Designing a minibinder against a Chloroflexota nucleotidyltransferase domain

The target is a nucleotidyltransferase domain-containing protein from Chloroflexota, and the sequence used here may be just one domain of it.

Target sequence: MVASQVELATKIDDFVYRLRSAVRVELVILYGSHARGKANEWSDIDIAVVSPEFEGKSAFEVQEIIARSTVGRAYRISPIGYPSSEYHNPRRHPFLGEIIRTGRVVYEARRD

The starting binder, a helical protein of 77 residues: MSEEDKEEIEEIADELFEYLKKKERPKAMYVLEGFLEGVEENLEDARRALEVAFEILKNDKKAQKILKKLKKIIDKN

Computed backbone of the complex, before any changes:
């Protein structure tokens, strides 16, 4: 269990590192079965990526940016994206609200 | 689109969202959330999101029935 948590964190960190080469990432939230502690070896790694660069873009455009930035990954990472404004005010976004309630932040950009 | 249609869409979508949460279908929930955003901001985006939802949920007969209710309202506009 501990070794699989280190592997999980490593996979997420590698994914975020590669994504950051193309987009500014404010934070990343792990949710779903891995966040609940109910994942098995076949479970997707569900993450939500929050970025100011997703402002004004449709979910389709956001998913394209993420896919383009992370081509060739086979880690079973299942990313979705949200603009920073929605993260900070998720009232109109019931799924994002659920992600915030049940997930945990696994990457956060430093405030300078 | 009328406010009555938007309210009806929200009721149907809430039903579908709770069903998808129970089935642990996060990609479908994300698509449904994008559909709702499209209803408010860009109906063509809503139509595209609905098409994606039909494909993602193609093997779920109950979800398909609920999606058809949403499509019926969208097709009026």

The site includes the target's strand residues I80, G81 and Y82, its helical residues A59, F60, Q63, P94 and F95, and R92 and H93 in a loop. The binder faces it mainly with its second helix. All structures and outcomes here come from computed predictions, and no affinity has been measured. Each round makes one or more replacements in the parent, the best design so far, and is judged against it.

What happens in round 1, with K27E in the binder's second helix? The variant is predicted to bind more weakly. The parent's K27 lies against the target's I80 and hydrogen-bonds to the backbone of P79. A lysine amine can donate to a backbone carbonyl and a glutamate cannot, which may explain the loss, although the variant has no reliable modelled placement to confirm it. K27 stays.

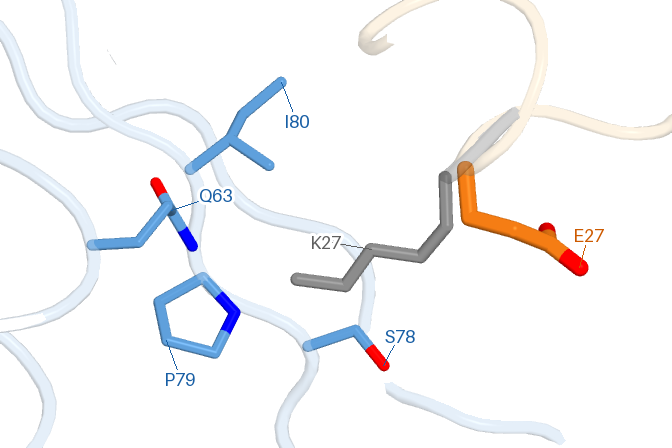
K27E near the target's P79 and I80, with the old side chain in gray, the new one in orange and target residues in blue. Here and below, any dashes link polar atoms that lie close in one sampled model; the discussion ignores those that don't recur across predictions.

How does P26R+E33P fare in round 2? It is a far poorer predicted binder. In the parent, P26 touches the target's F95, while E33 hydrogen-bonds to Y82 and to the backbone of F95 and L96. Proline cannot supply those bonds and tends to disrupt the middle of a helix. Still, the variant's position on the target is uncertain and neither replacement is tested alone, so the blame cannot be assigned. Both are dropped.

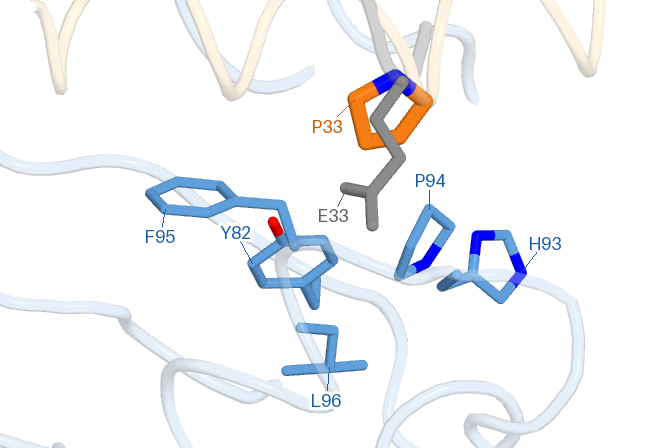
E33P, laid onto the parent's pose, with the target's Y82, H93, F95 and L96.

Round 3 makes Y30R, also in the second helix. What follows? The replacement is predicted to impair binding. The binder's Y30 rests against the target's A59, Q63, I80, Y82 and F95, and hydrogen-bonds to Q63 and the G81 backbone. Arginine keeps much of this but loses A59 and Q63, and a new contact between the binder's K21 and the target's E98 does not compensate. A flexible, charged chain probably suits this largely nonpolar hollow less well than a ring, and Y30 is retained.

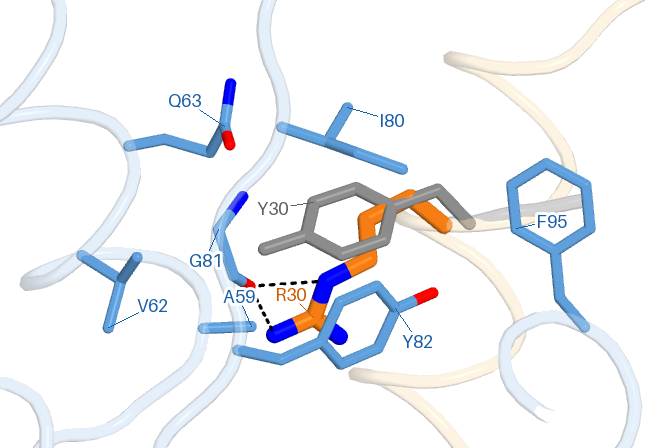
Y30R among the target's A59, Q63, I80, G81, Y82 and F95.

What does K27H do in round 4? It gives a poorer predicted binder. Histidine makes no lasting contact with the target, where lysine reaches both P79 and I80. Taken with the glutamate result, this suggests that lysine's long reach and terminal amine both matter here. The parent is unchanged.

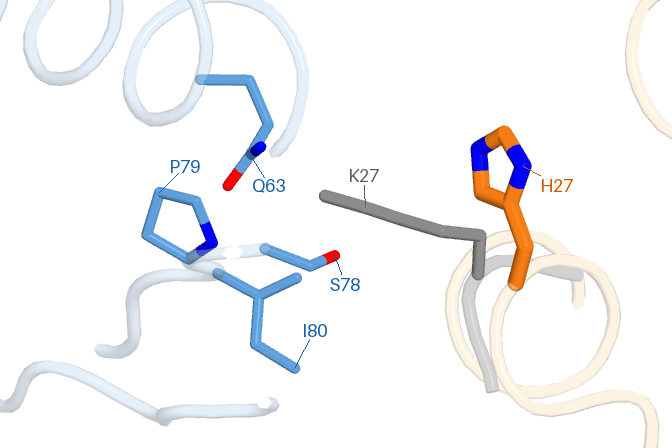
K27H beside the target's S78, P79 and I80.

Round 5 pairs K27H+R48A, the latter in the third helix. How does it compare? This variant is predicted to bind much more weakly. It gives up the lysine that meets the target's P79 and I80 and the arginine that leans on F60, and it finds no dependable pose. The drop exceeds that of K27H alone, so R48A seems to add a cost in this combination, though no modelled contacts show why. Neither is kept.

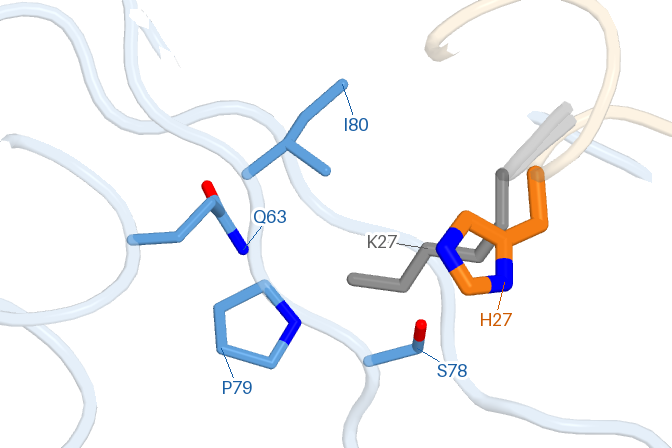
K27H from the paired variant, with the target's Q63, P79 and I80.

Where does P26K+Y30F lead in round 6? The pair is predicted to impair binding. The new K26 keeps the contact with the target's F95, reaches Y31 and forms a salt bridge with D46. F30 stays against Q63, I80, Y82 and F95 but loses A59 and, having no hydroxyl, the hydrogen bonds to Q63 and G81. With gains at one position and losses at the other, this round cannot separate their effects. The starting design remains the parent.

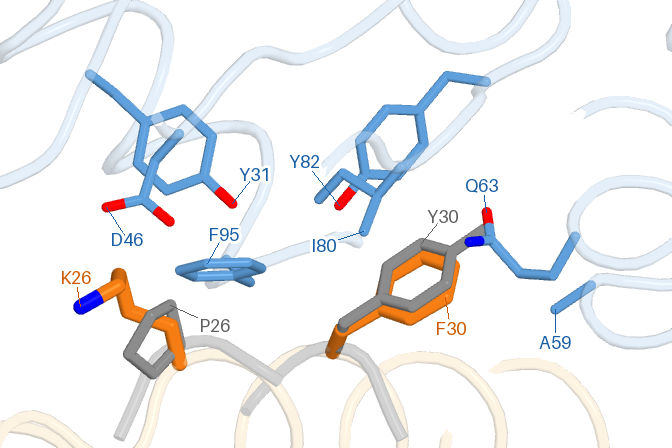
P26K+Y30F with the target's Y31, D46, Q63, I80, Y82 and F95.

What comes of Y30H+E33I in round 7? Predicted binding is far weaker. Histidine offers a smaller, more polar ring to the hollow by the target's I80, and isoleucine has no way to accept hydrogen bonds from the backbone of F95 and L96. Either could be harmful, but the variant cannot be placed with confidence and their shares are unknown. Both are discarded.

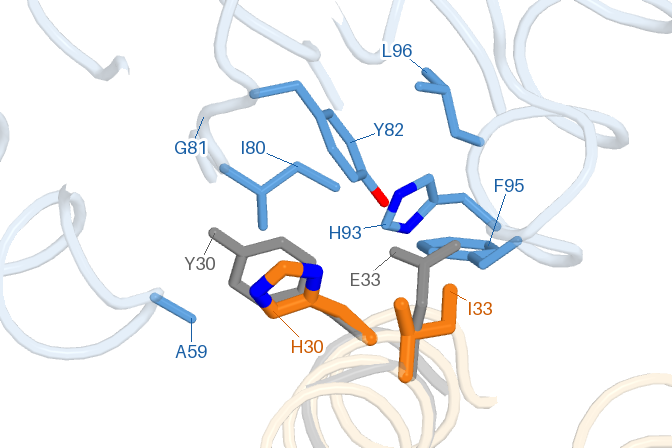
Y30H+E33I, superimposed on the parent's pose, near the target's I80, Y82, F95 and L96.

In round 8, what is the effect of E33D? The variant is predicted to bind much more tightly. Aspartate has the same partners as glutamate: it nestles against the target's Y82, H93 and F95, and hydrogen-bonds to Y82 and the backbone of F95 and L96. Elsewhere, the binder's L36 now meets the target's P94, and K21 meets E98. Backbone NH groups near the start of a helix are good partners for a carboxylate, and reaching them with a side chain one carbon shorter may let the binder sit closer. This design becomes the parent.

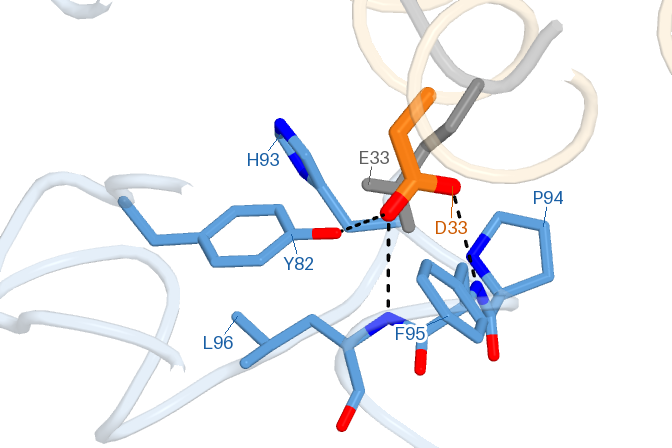
E33D with the target's Y82, H93, P94, F95 and L96.

How does Y30F behave alone, on the new parent, in round 9? Predicted binding is about the same. Phenylalanine again loses the target's A59 and the hydrogen bonds to Q63 and G81, while its ring stays against Q63, I80, Y82 and F95. The binder's E41 also regains a salt bridge with the target's R92 that it had at the start. The ring, more than the hydroxyl, appears to do the work in this background. With no gain, Y30 stays.

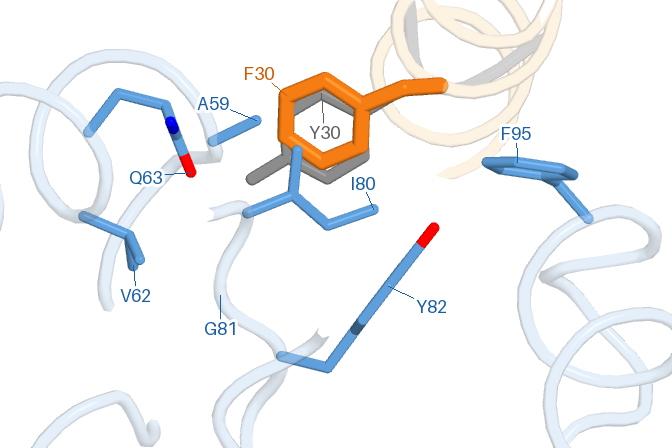
Y30F among the target's Q63, I80, G81, Y82 and F95.

Round 10 makes D33M. What results? The replacement is predicted to impair binding severely, and no convincing pose emerges. Methionine is longer than aspartate and cannot reproduce its hydrogen bonds to the target's Y82, F95 and L96. This single replacement supports the inference that the position needs a carboxylate, and it fits the earlier pairs containing proline or isoleucine there. D33 is retained.

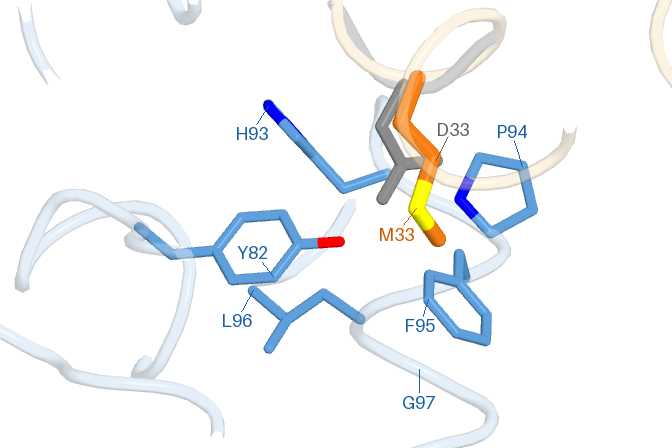
D33M, overlaid on the parent's pose, beside the target's Y82, H93, F95 and L96.

What does P26K do by itself in round 11? It makes a better predicted binder. Proline, early in the second helix, touches only the target's F95. Lysine preserves that contact and extends its amine to form a salt bridge with D46, the likely source of the gain. The same bridge appears in round 6, but there it comes with F30 and E33, and the contacts do not settle why that combination fares differently. K26 joins D33 in the parent.

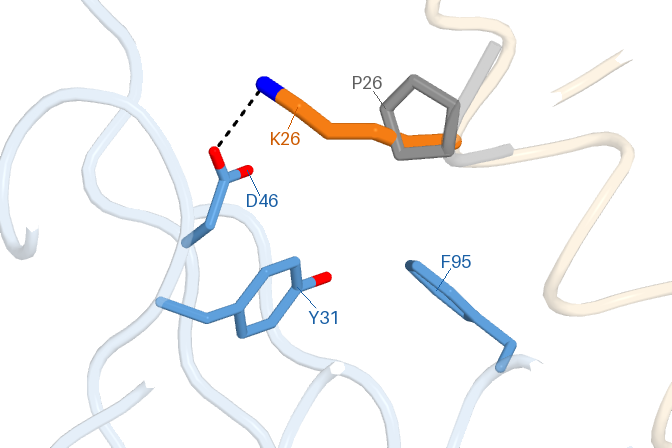
P26K with the target's Y31, D46 and F95.

Round 12 combines E10H+E37S, in the first and second helices. What is the outcome? The pair is predicted to improve binding. The parent's E37 sits near the target's E86, like charge against like, whereas serine hydrogen-bonds to both E86 and H93. At binder position 10, a salt bridge with the target's R92 gives way to a hydrogen bond and close contact from histidine. The binder's Y30 also settles against G81, although its E41 now lies near the target's E86. Relief of repulsion at position 37 is a plausible cause, but neither replacement is isolated. Both are carried forward.

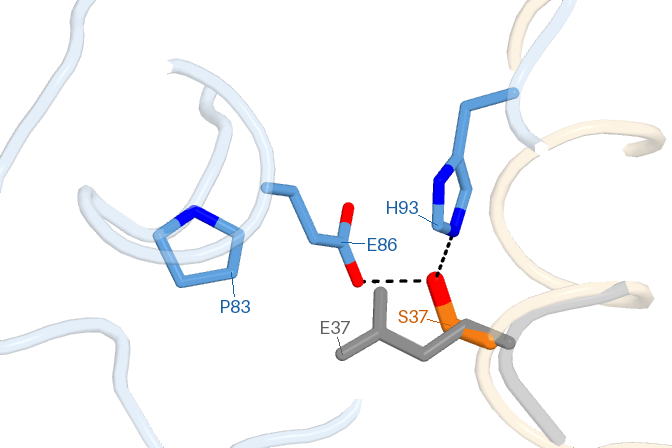
E37S beside the target's P83, E86 and H93.

How does Y30T turn out in round 13? The variant is predicted to bind far more weakly. Of all the target residues that tyrosine reaches, threonine touches only I80, and the hydrogen bonds disappear. A short side chain probably leaves the hollow unfilled, hydroxyl or not. That agrees with phenylalanine being tolerated alone and with arginine, long but not aromatic, costing less than threonine. Y30 remains.

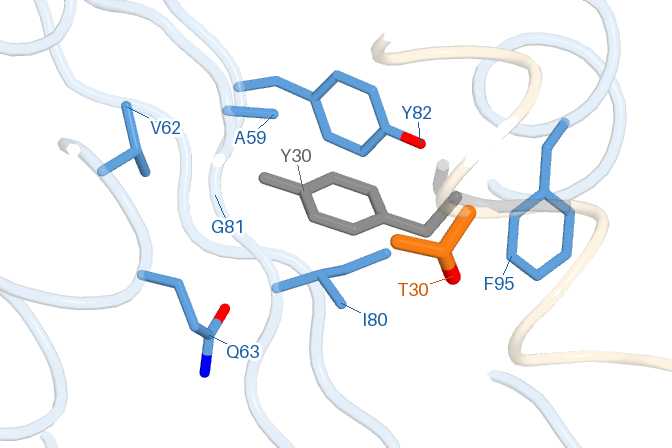
Y30T with the target's A59, Q63, I80, G81, Y82 and F95.

What about E7D+F17Y, both in the first helix, in round 14? Predicted binding hardly changes. D7 maintains the salt bridge that E7 makes with the target's R92. Y17 covers P94 and F95 as F17 does, though it no longer touches E98. Keeping an acid and an aromatic ring seems to preserve what these positions contribute, and the parent stands.

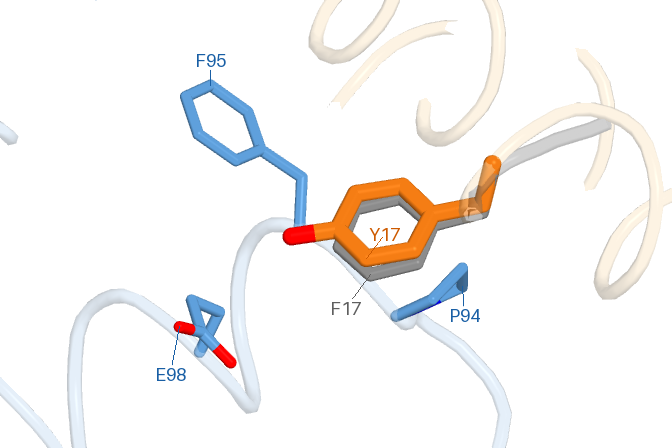
F17Y next to the target's P94, F95 and E98.

Round 15 makes R48L in the third helix. What is its effect? The variant is neither a better nor a poorer predicted binder. Arginine lies against the target's F60, while leucine forms no persistent contact. The F60 contact therefore looks dispensable in this parent, whatever R48A costs alongside K27H in the starting design. R48 is left in place.

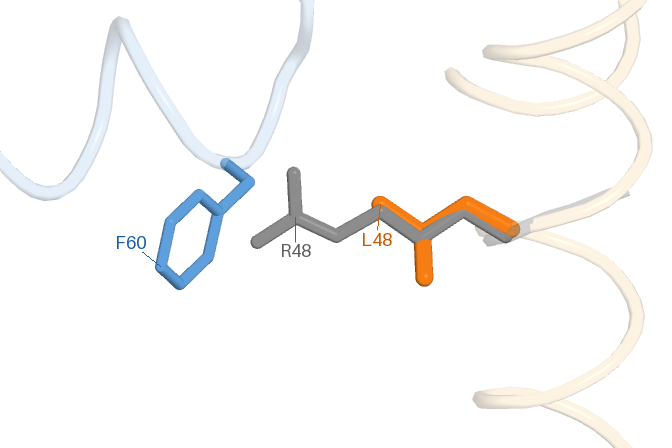
R48L near the target's F60.

Round 16 turns to R48E+V52A. How does the pair fare? It is predicted to bind about as tightly as the parent. E48 only grazes the target's F60, and both A52 and the binder's unchanged A49 lose hold of it. Most of the third helix's contact with F60 thus goes without evident cost, suggesting that this patch is peripheral. The pair is not adopted.

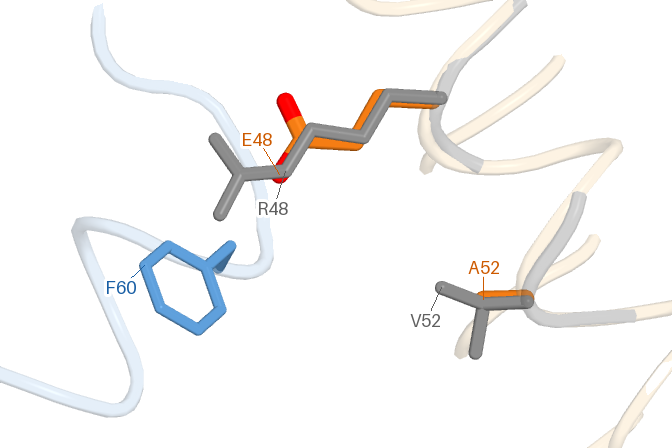
R48E+V52A facing the target's F60.

What happens with V52I in round 17? Predicted binding is essentially unchanged. Isoleucine is larger than valine, yet it fails to stay in contact with the target's F60, and the binder's A49 loses that contact too. Extra nonpolar bulk here appears to offer nothing, so V52 stays.

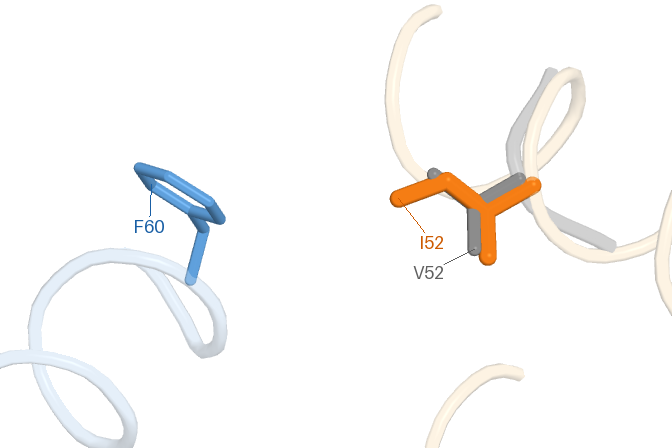
V52I near the target's F60.

How does K6F, early in the first helix, perform in round 18? It leaves predicted binding much as it was. Lysine only brushes the target's R92, and phenylalanine finds no stable partner. The binder's H10 also loses its hydrogen bond to R92, which suggests that this bond contributes little. The replacement is not kept.

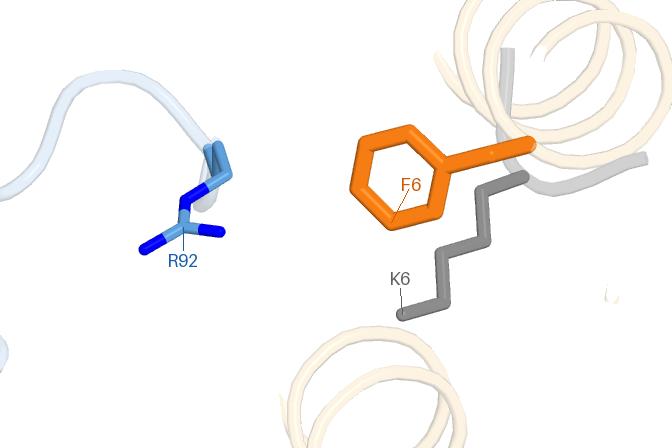
K6F near the target's R92.

The best design overall comes from round 12 and carries E10H+P26K+E33D+E37S. It is predicted to bind far more tightly than the starting design, with a confidently modelled interface.

Final sequence: MSEEDKEEIHEIADELFEYLKKKERKKAMYVLDGFLSGVEENLEDARRALEVAFEILKNDKKAQKILKKLKKIIDKN

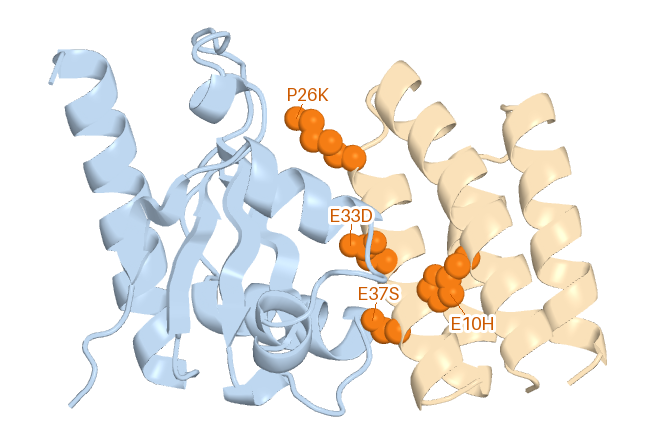
The final complex, with the target in pale blue, the binder in pale orange and the side chains that differ from the start as orange spheres.

The predictions favor a binder anchored by its second helix. Position 30 needs a large aromatic ring, tyrosine or phenylalanine, against the target's Q63, I80, Y82 and F95. Position 33 needs a carboxylate, preferably aspartate, to meet the target's Y82 and the backbone of F95 and L96. Lysine is favored at 26, opposite the target's D46, and at 27 in the starting design, although K27 is not among the final contacts. Serine at 37, by the target's E86 and H93, is favored together with histidine at 10. An aromatic residue at binder position 17 covers the target's P94 and F95, while position 6 and the third helix's positions 48 and 52 tolerate change in the improved design. The predictions argue against a small or charged residue at 30, a nonpolar one at 33, glutamate or histidine at 27 and, more tentatively, an acid at 37.